# Refining a minibinder against an anti-sigma factor antagonist

The target is an anti-sigma factor antagonist from Streptosporangiaceae.

Target sequence: MTVIDTAPPGRAAPTVVRPTGEIDIFAAMALRKQLMNALRRSSALLIDLSGVSFSDSSGLAVLVGIQHRARLRGVVVTLSAPSAYTSHLLRVTGLGRSLAMVA

Starting minibinder: PSVLELFLIKYEEIIEKFQEGEFNKKEKEELVQEIKDIAEESIKKLPKEEFKKGMELVKQTVGLGTRAIFFGN

Modelled complex:
């Protein structure tokens, strides 16, 4: 589908990616492919973390790396609904300030 | 960007290399060592008490568990 090739101004309809389960290195690699594809398609990306837990830093690396790549492309990345554990982890590491988050 | 953020950016770049390439055993060990080296350099640049908890999680990630995933063990 090619309609998203024309990024309308002030887009309110981001591409949404909803990973689930425990994010180990294999799941992080799959998520990375999904997010890179979404970056190509949209000016805004929402990553719904409501079903996610992290088993190591590979998932965090993917989120941070994707935000870095998105910034270079002018794509806004938002994280939504992280678990209490994930929110705590993002706060202790300082990554919450680097990634836009919504409740 | 923070030192931890820079580490995670570089770690993601190594993940990309792993996904995009085909590597023999020696090359996979070099990727694991590269992650460890970057983590150690990151730790050296931060005050221990502020960064230690975050970097302990990073060090756990780069340990035997991460190696096992890359090598399928």
């Amino acid at each position: 589908m090619t309609v998203i090739d024309t990024a309308p101004p002030g887009r309110a309809a981001p591409t949404v990616v909803r990973p689930t389960g425990e994010i180990d290195i294999f799941a992080a690699m799959a998520l990375r492919k999904q997010l890179m594809n979404a970056l190509r398609r949209s000016s805004a990306l929402l990553i719904d973390l409501s079903g996610v837990s992290f088993s190591d830093s590979s998932g965090l690396a993917v989120l941070v790396g994707i935000q870095h790549r998105a910034r270079l492309r002018g794509v806004v990345v938002t994280l939504s609904a992280p678990s209490a554990y994930t929110s705590h982890l993002l706060r202790v590491t300082g990554l919450g300030r680097s990634l836009a988050m919504v409740a | 960007p923070s030192v931890l953020e820079l580490f995670l950016i570089k770690y993601e770049e190594i993940i990309e290399k792993f996904q995009e390439g085909e590597f023999n055993k020696k090359e996979k060990e070099e990727l694991v060592q590269e992650i460890k080296d970057i983590a150690e350099e990151s730790i050296k640049k931060l005050p221990k008490e502020e960064f230690k908890k975050g970097m302990e999680l990073v060090k756990q990630t780069v340990g035997l568990g991460t190696r096992a995933i890359f090598f399928g063990n």

Every structure and effect described here comes from computational prediction rather than measurement.

## Helix 3 and the target's D56 to S58

The first candidate carries E13->D, I15->M and T61->D, and it ranks far lower than the starting design. On binder helix 1, D13 forms a salt bridge with target R69, which E13 only grazed, and M15 trades target I25 for M29 and V62 while staying on S58. On helix 3, D61 still touches target S57 but loses the threonine's hydrogen bond, and the binder shifts. A carboxylate pressed against the target without a partner may be the main cost. The starting design remains the parent sequence.

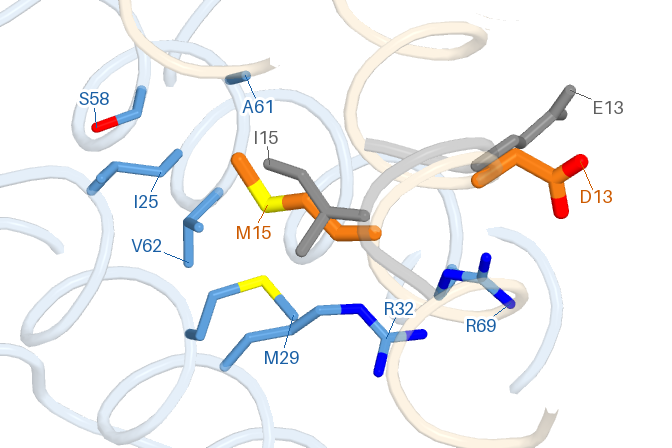
I15->M and E13->D near target I25, M29, S58, V62 and R69, with old side chains in gray, new ones in orange and target residues in blue. Only one of the repeated predictions is pictured each time, with dashes for its possible hydrogen bonds; the text counts only contacts that most of the models share.

Combining E13->D with Q60->E and L64->N gives a candidate that ranks better. Neither Q60 nor L64 had a steady contact. Now E60 rests against target D56, while N64 packs on target I25 and hydrogen-bonds to D56, S57 and S58. An amide can both donate and accept hydrogen bonds, which probably suits this polar patch better than leucine does. D13 again pairs with target R69. All three mutations enter the parent sequence.

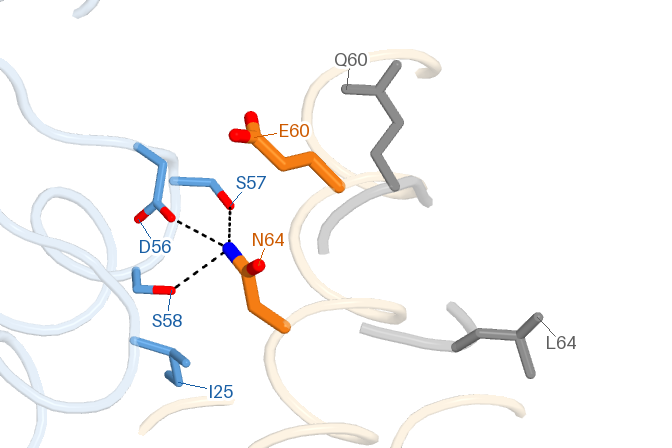
L64->N and Q60->E beside target I25, D56, S57 and S58, with the old binder laid onto the new pose.

E60->Q, T61->N and N64->L together are predicted to be very damaging. Two of them are reversions: Q60 leaves target D56, and L64 gives up all the asparagine's contacts. The pose shifts, with N61 lying against target Y85 and making a backbone hydrogen bond to D56. Losing the side-chain hydrogen bonds may leave helix 3 poorly anchored, and the parent sequence is kept.

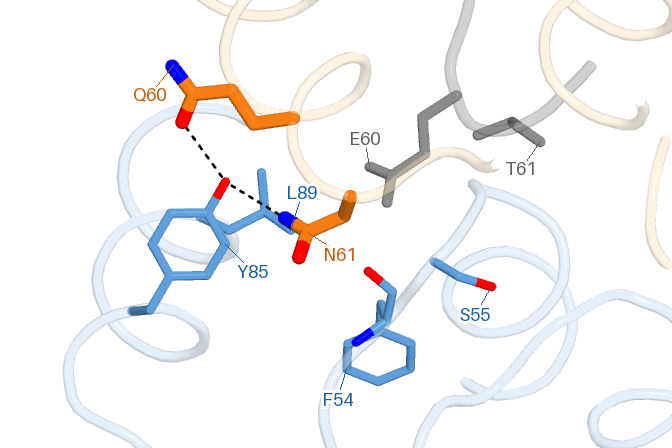
T61->N and E60->Q near target F54, S55, Y85 and L89, with the old binder laid onto the new pose.

## The start of helix 1 and the target's T93

A candidate with L4->F, D13->E and E20->A scores below the parent sequence. The phenyl ring extends position 4 from target T93 to S57, L60 and L95, but E13 loses the salt bridge to target R69, and binder N64 loses its hydrogen bond to S58. Position 20 has no lasting contact either way. The extra packing apparently fails to repay the lost polar contacts.

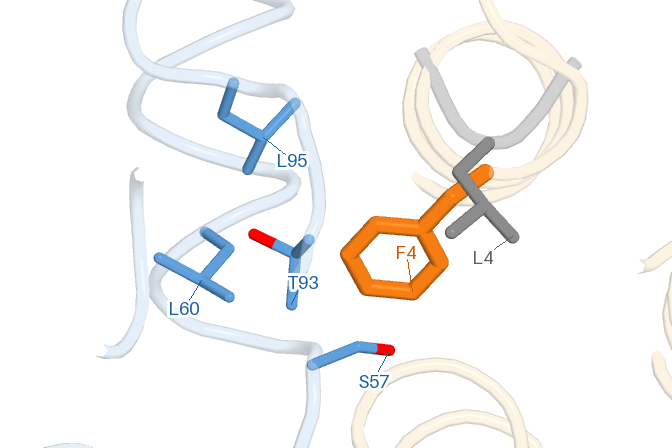
L4->F among target S57, L60, T93 and L95.

With L4->N, E50->R and R67->T, the design ranks far worse. The model cannot place it reliably, so only the old contacts offer clues. E50 and R67, on helix 3, merely brushed target V92 and F26, whereas L4 packed on T93. A polar amide may be a poor substitute for that nonpolar contact.

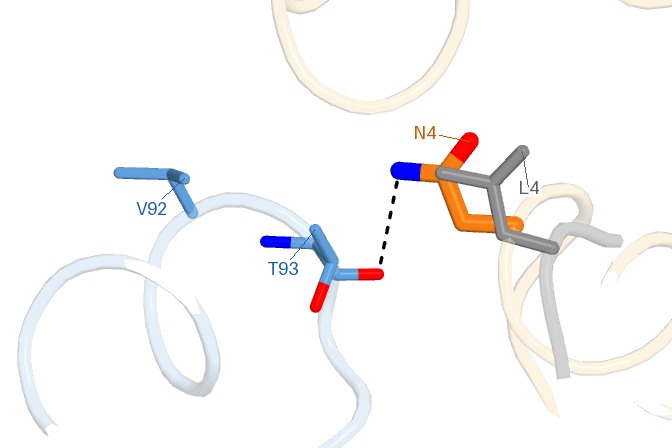
L4->N near target V92 and T93.

The set L4->F, E50->K and R67->T also scores far below the parent sequence. This time F4 packs only on target T93, K50 remains at the fringe of V92, and T67 loses the faint contact with F26. The binder shifts, and its N64 lets go of target I25 and S58. R67->T is common to this candidate and the previous one, so the arginine may matter more than its contacts suggest, though it never changes alone.

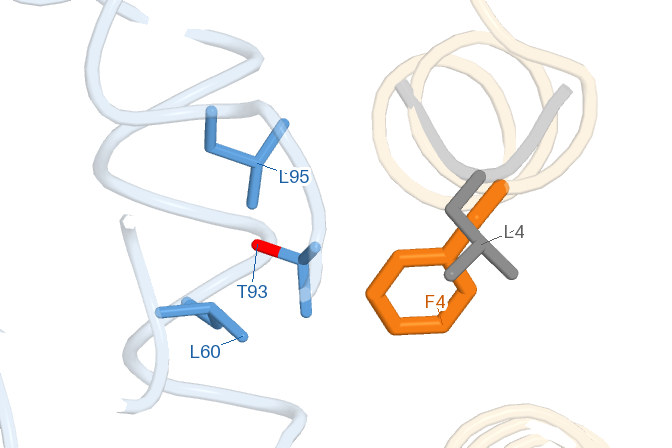
L4->F beside target L60, T93 and L95.

## Around the target's M29, R32 and R69

The next candidate, I15->M, E16->D and T61->L, ranks higher than the parent sequence. M15, like the isoleucine it replaces, hardly reaches the target. The shorter D16 keeps the salt bridge to target R69 and packs on that residue instead of R32. L61 exchanges a hydrogen bond to target S57 for packing across S57, S58 and A61, while binder E60 gains a hydrogen bond to S57. Leucine may fill the space over these small residues as its neighbor takes over the polar role. All three mutations are carried forward.

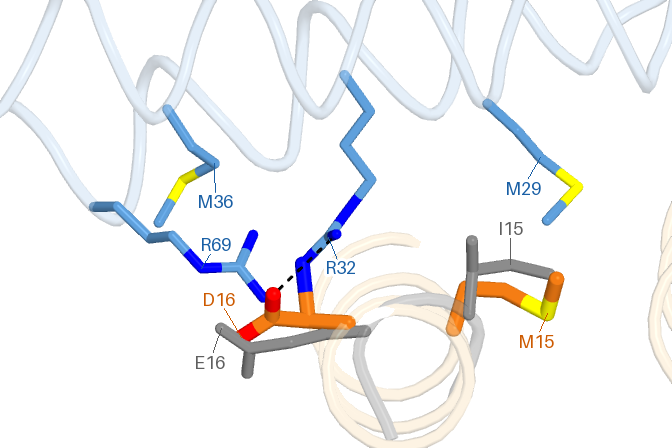
E16->D and I15->M near target M29, R32, M36 and R69.

D16->E, E50->Y and F71->N are predicted to be tolerated, leaving the rank about level. E16 preserves the salt bridge to target R69, suggesting that either acid can serve here. On helix 3, Y50 gains packing on target T93, and N71 loses a marginal contact with F26. These small changes may be neutral or may cancel out. The parent sequence stays as it is.

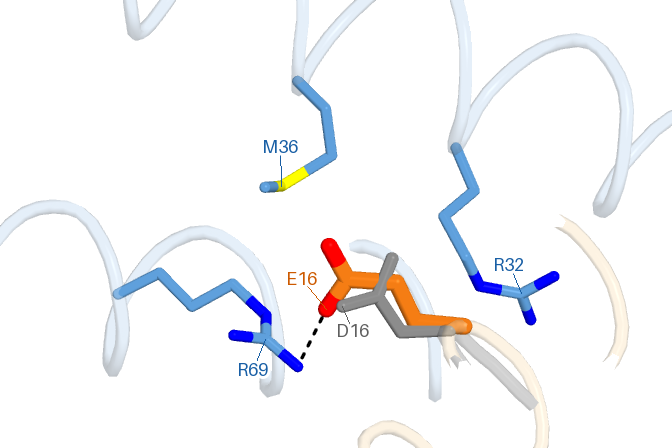
D16->E near target R32, M36 and R69.

Introducing M15->I, Q19->E and L61->T makes the design rank worse. Position 15 stays peripheral. E19, on helix 1, gains a salt bridge with target R32 but loses glutamine's hydrogen bond to the M29 backbone, which a carboxylate cannot donate. T61 recovers its hydrogen bond to target S57, at the expense of leucine's broader packing and binder E60's bond to that serine. Either trade could explain the decline.

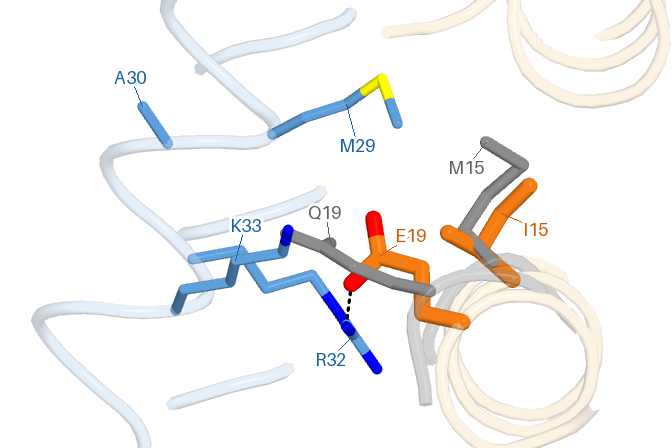
Q19->E and M15->I beside target M29, A30, R32 and K33.

## The target's L89 to L95

The mutations L4->Y, E5->D and K53->Y are predicted to destabilize the complex. Y4 no longer packs on target T93, and D5 falls short of L95. On helix 3, Y53 only skims target H88, where lysine lay against L89. Glutamate and lysine have methylene groups that can cover nonpolar surface, and neither a shorter acid nor a rigid ring seems to replace them here.

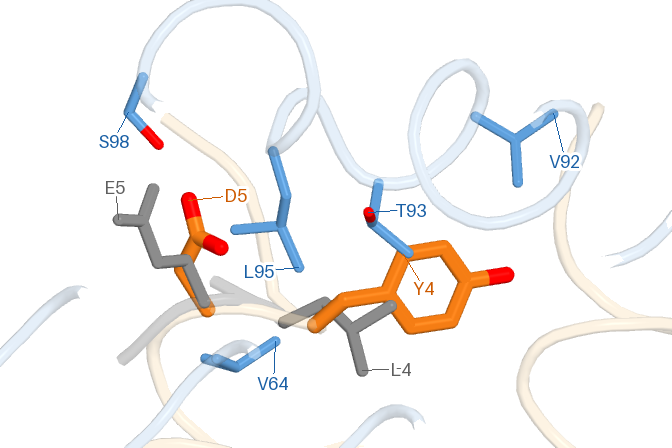
L4->Y and E5->D near target V64, V92, T93, L95 and S98.

## Across the central face

A candidate bearing E12->S, F18->L and E60->W ranks far lower, and its placement is too uncertain to interpret. In the parent sequence, E12 sits midway along helix 1, forming a salt bridge with target R32, packing on A61, V62 and G65, and making a backbone hydrogen bond with R69. Serine lacks both its reach and its charge. F18 covered target M29, and E60 hydrogen-bonded to S57 despite the like charge of nearby D56, so several supports are altered at once.

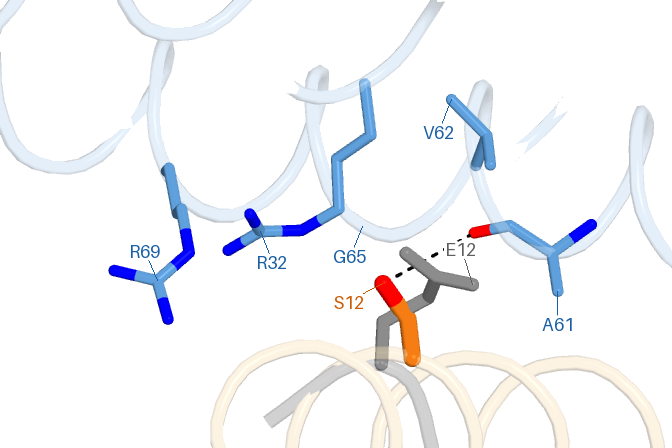
E12->S among target R32, A61, V62, G65 and R69.

E12->I, M15->E and D16->N likewise score far below the parent sequence, with no dependable pose. Isoleucine and asparagine cannot make the salt bridges of E12 to target R32 and D16 to R69. The new acid at position 15, which had only grazed R32, apparently does not compensate.

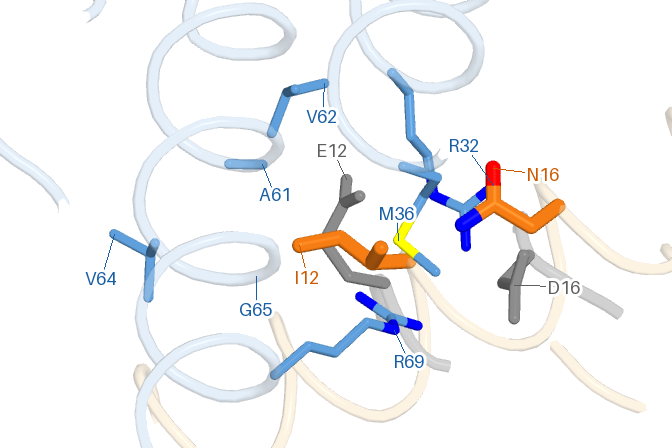
E12->I and D16->N near target R32, A61, V62, G65 and R69, with the variant laid onto the parent's pose.

On helix 3, L57->E, N64->S and R67->E are predicted to be severely damaging, and no clear binding mode emerges. Binder L57 had packed on target S57, and R67 had lightly touched I25 and F26. Serine is probably too short to reproduce N64's hydrogen bonds to target D56 and S58, and two added acids may be unwelcome on a helix that passes D56.

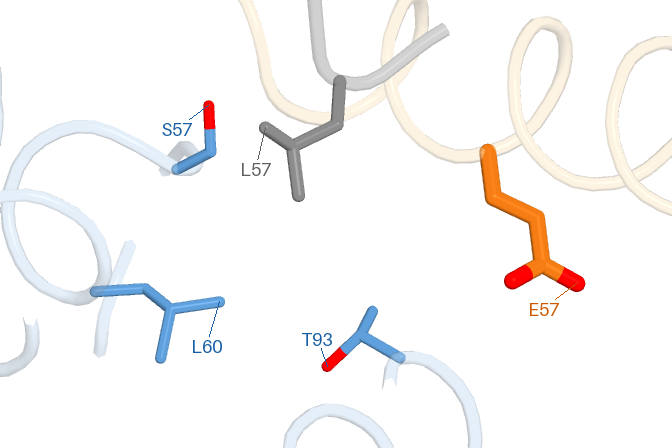
L57->E near target S57, L60 and T93, with the variant laid onto the parent's pose.

Changing helix 1 by E5->A, M15->I and F18->N produces a candidate that ranks far worse and cannot be positioned with confidence. Isoleucine at 15 was compatible with earlier poses, so suspicion falls on the other two mutations. Alanine removes most of the side chain that lay on target L95, and asparagine replaces the ring that covered M29.

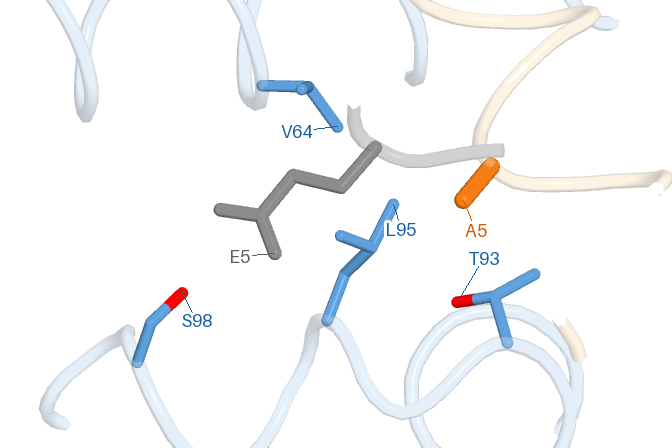
E5->A near target V64, T93, L95 and S98.

The combination S2->M, E12->K and N64->K scores far below the parent sequence, again without a trustworthy pose. S2, in the binder's opening loop, only brushed target T93 and L95. The lysines are likelier causes: K12 would bring positive charge toward target R32 and R69, and K64 could not mimic the compact amide that bonded to D56 and S58.

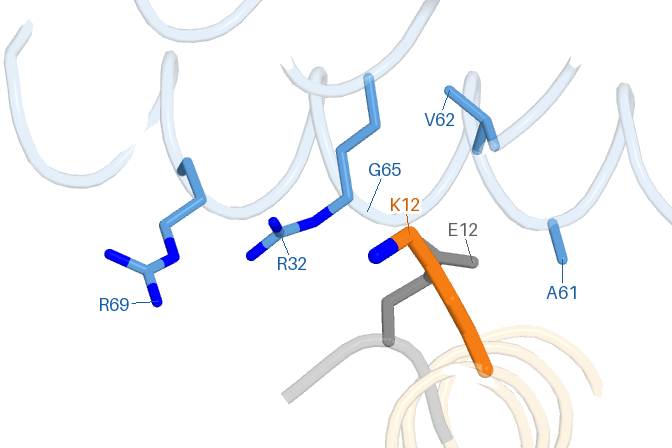
E12->K among target R32, A61, V62, G65 and R69.

I9->N, D13->Q and A68->W are predicted to strongly destabilize the complex. N9 still packs on target H68, but neutral Q13 loses the salt bridge to R69. On helix 3, W68 adds target F26 to alanine's contacts with I25 and M29. Meanwhile, binder F18 comes off target M29, L61 off S58, and D16 no longer packs on R69. The large ring may be crowding out its neighbors' packing.

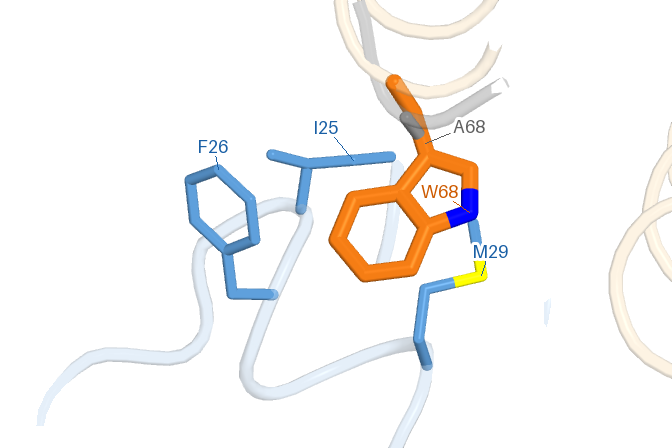
A68->W against target I25, F26 and M29.

With E12->V, E50->A and N64->D, the candidate ranks far lower. V12 still packs on target R32 and A61 but has no salt bridge, and A50 remains marginal at V92. D64 makes no stable contact. Although nearly the same shape as asparagine, aspartate cannot donate side-chain hydrogen bonds and would repel target D56. The parent sequence is retained.

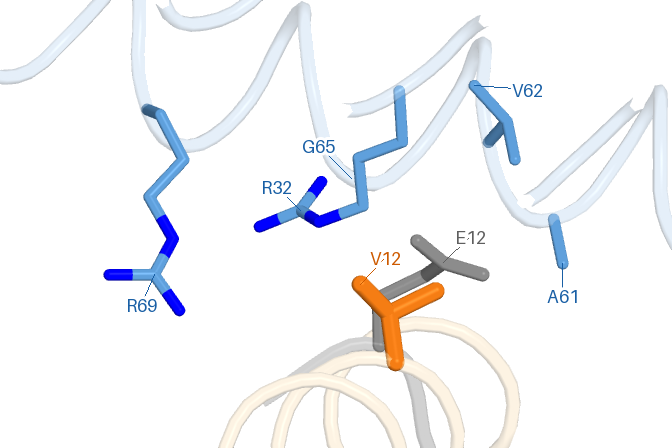
E12->V among target R32, A61, V62, G65 and R69.

## The resulting complex

The best design carries E13->D, I15->M, E16->D, Q60->E, T61->L and L64->N. It ranks far better than the starting design, and its interface is predicted with confidence.

Final sequence: PSVLELFLIKYEDIMDKFQEGEFNKKEKEELVQEIKDIAEESIKKLPKEEFKKGMELVKELVGNGTRAIFFGN

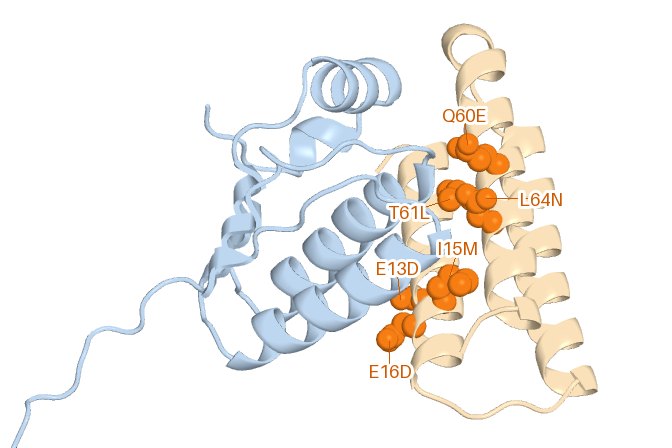
The whole final complex, with the target in pale blue, the binder in pale orange and side chains that differ from the start as orange spheres.

## What this target wants from a binder

Because mutations are tested in groups, preferences at single positions are inferences. On binder helix 1, the predictions favor acids facing the target's arginines: glutamate at 12 for R32, and aspartate at 13 and either acid at 16 for R69. They also favor keeping L4 on target T93, E5 on L95, F18 on M29, and Q19 as a hydrogen-bond donor to the M29 backbone. Binder L8 and Y11, never mutated, pack on target A61, with L8 also covering V64 and L95.

On helix 3, the predictions favor an amide at 64 for target D56 and S58, glutamate at 60 for S57, and leucine at 61 over S57, S58 and A61. The best design also keeps K53 on target L89, L57 on S57 and a small alanine at 68 against I25 and M29.

The predictions argue against removing or reversing the charge at binder position 12, placing aspartate at 61 or 64, replacing R67, or adding aromatic bulk at 4 or 68. Extra packing does not rescue the candidates that lose their salt bridges to the target's arginines or their hydrogen bonds around its D56 to S58.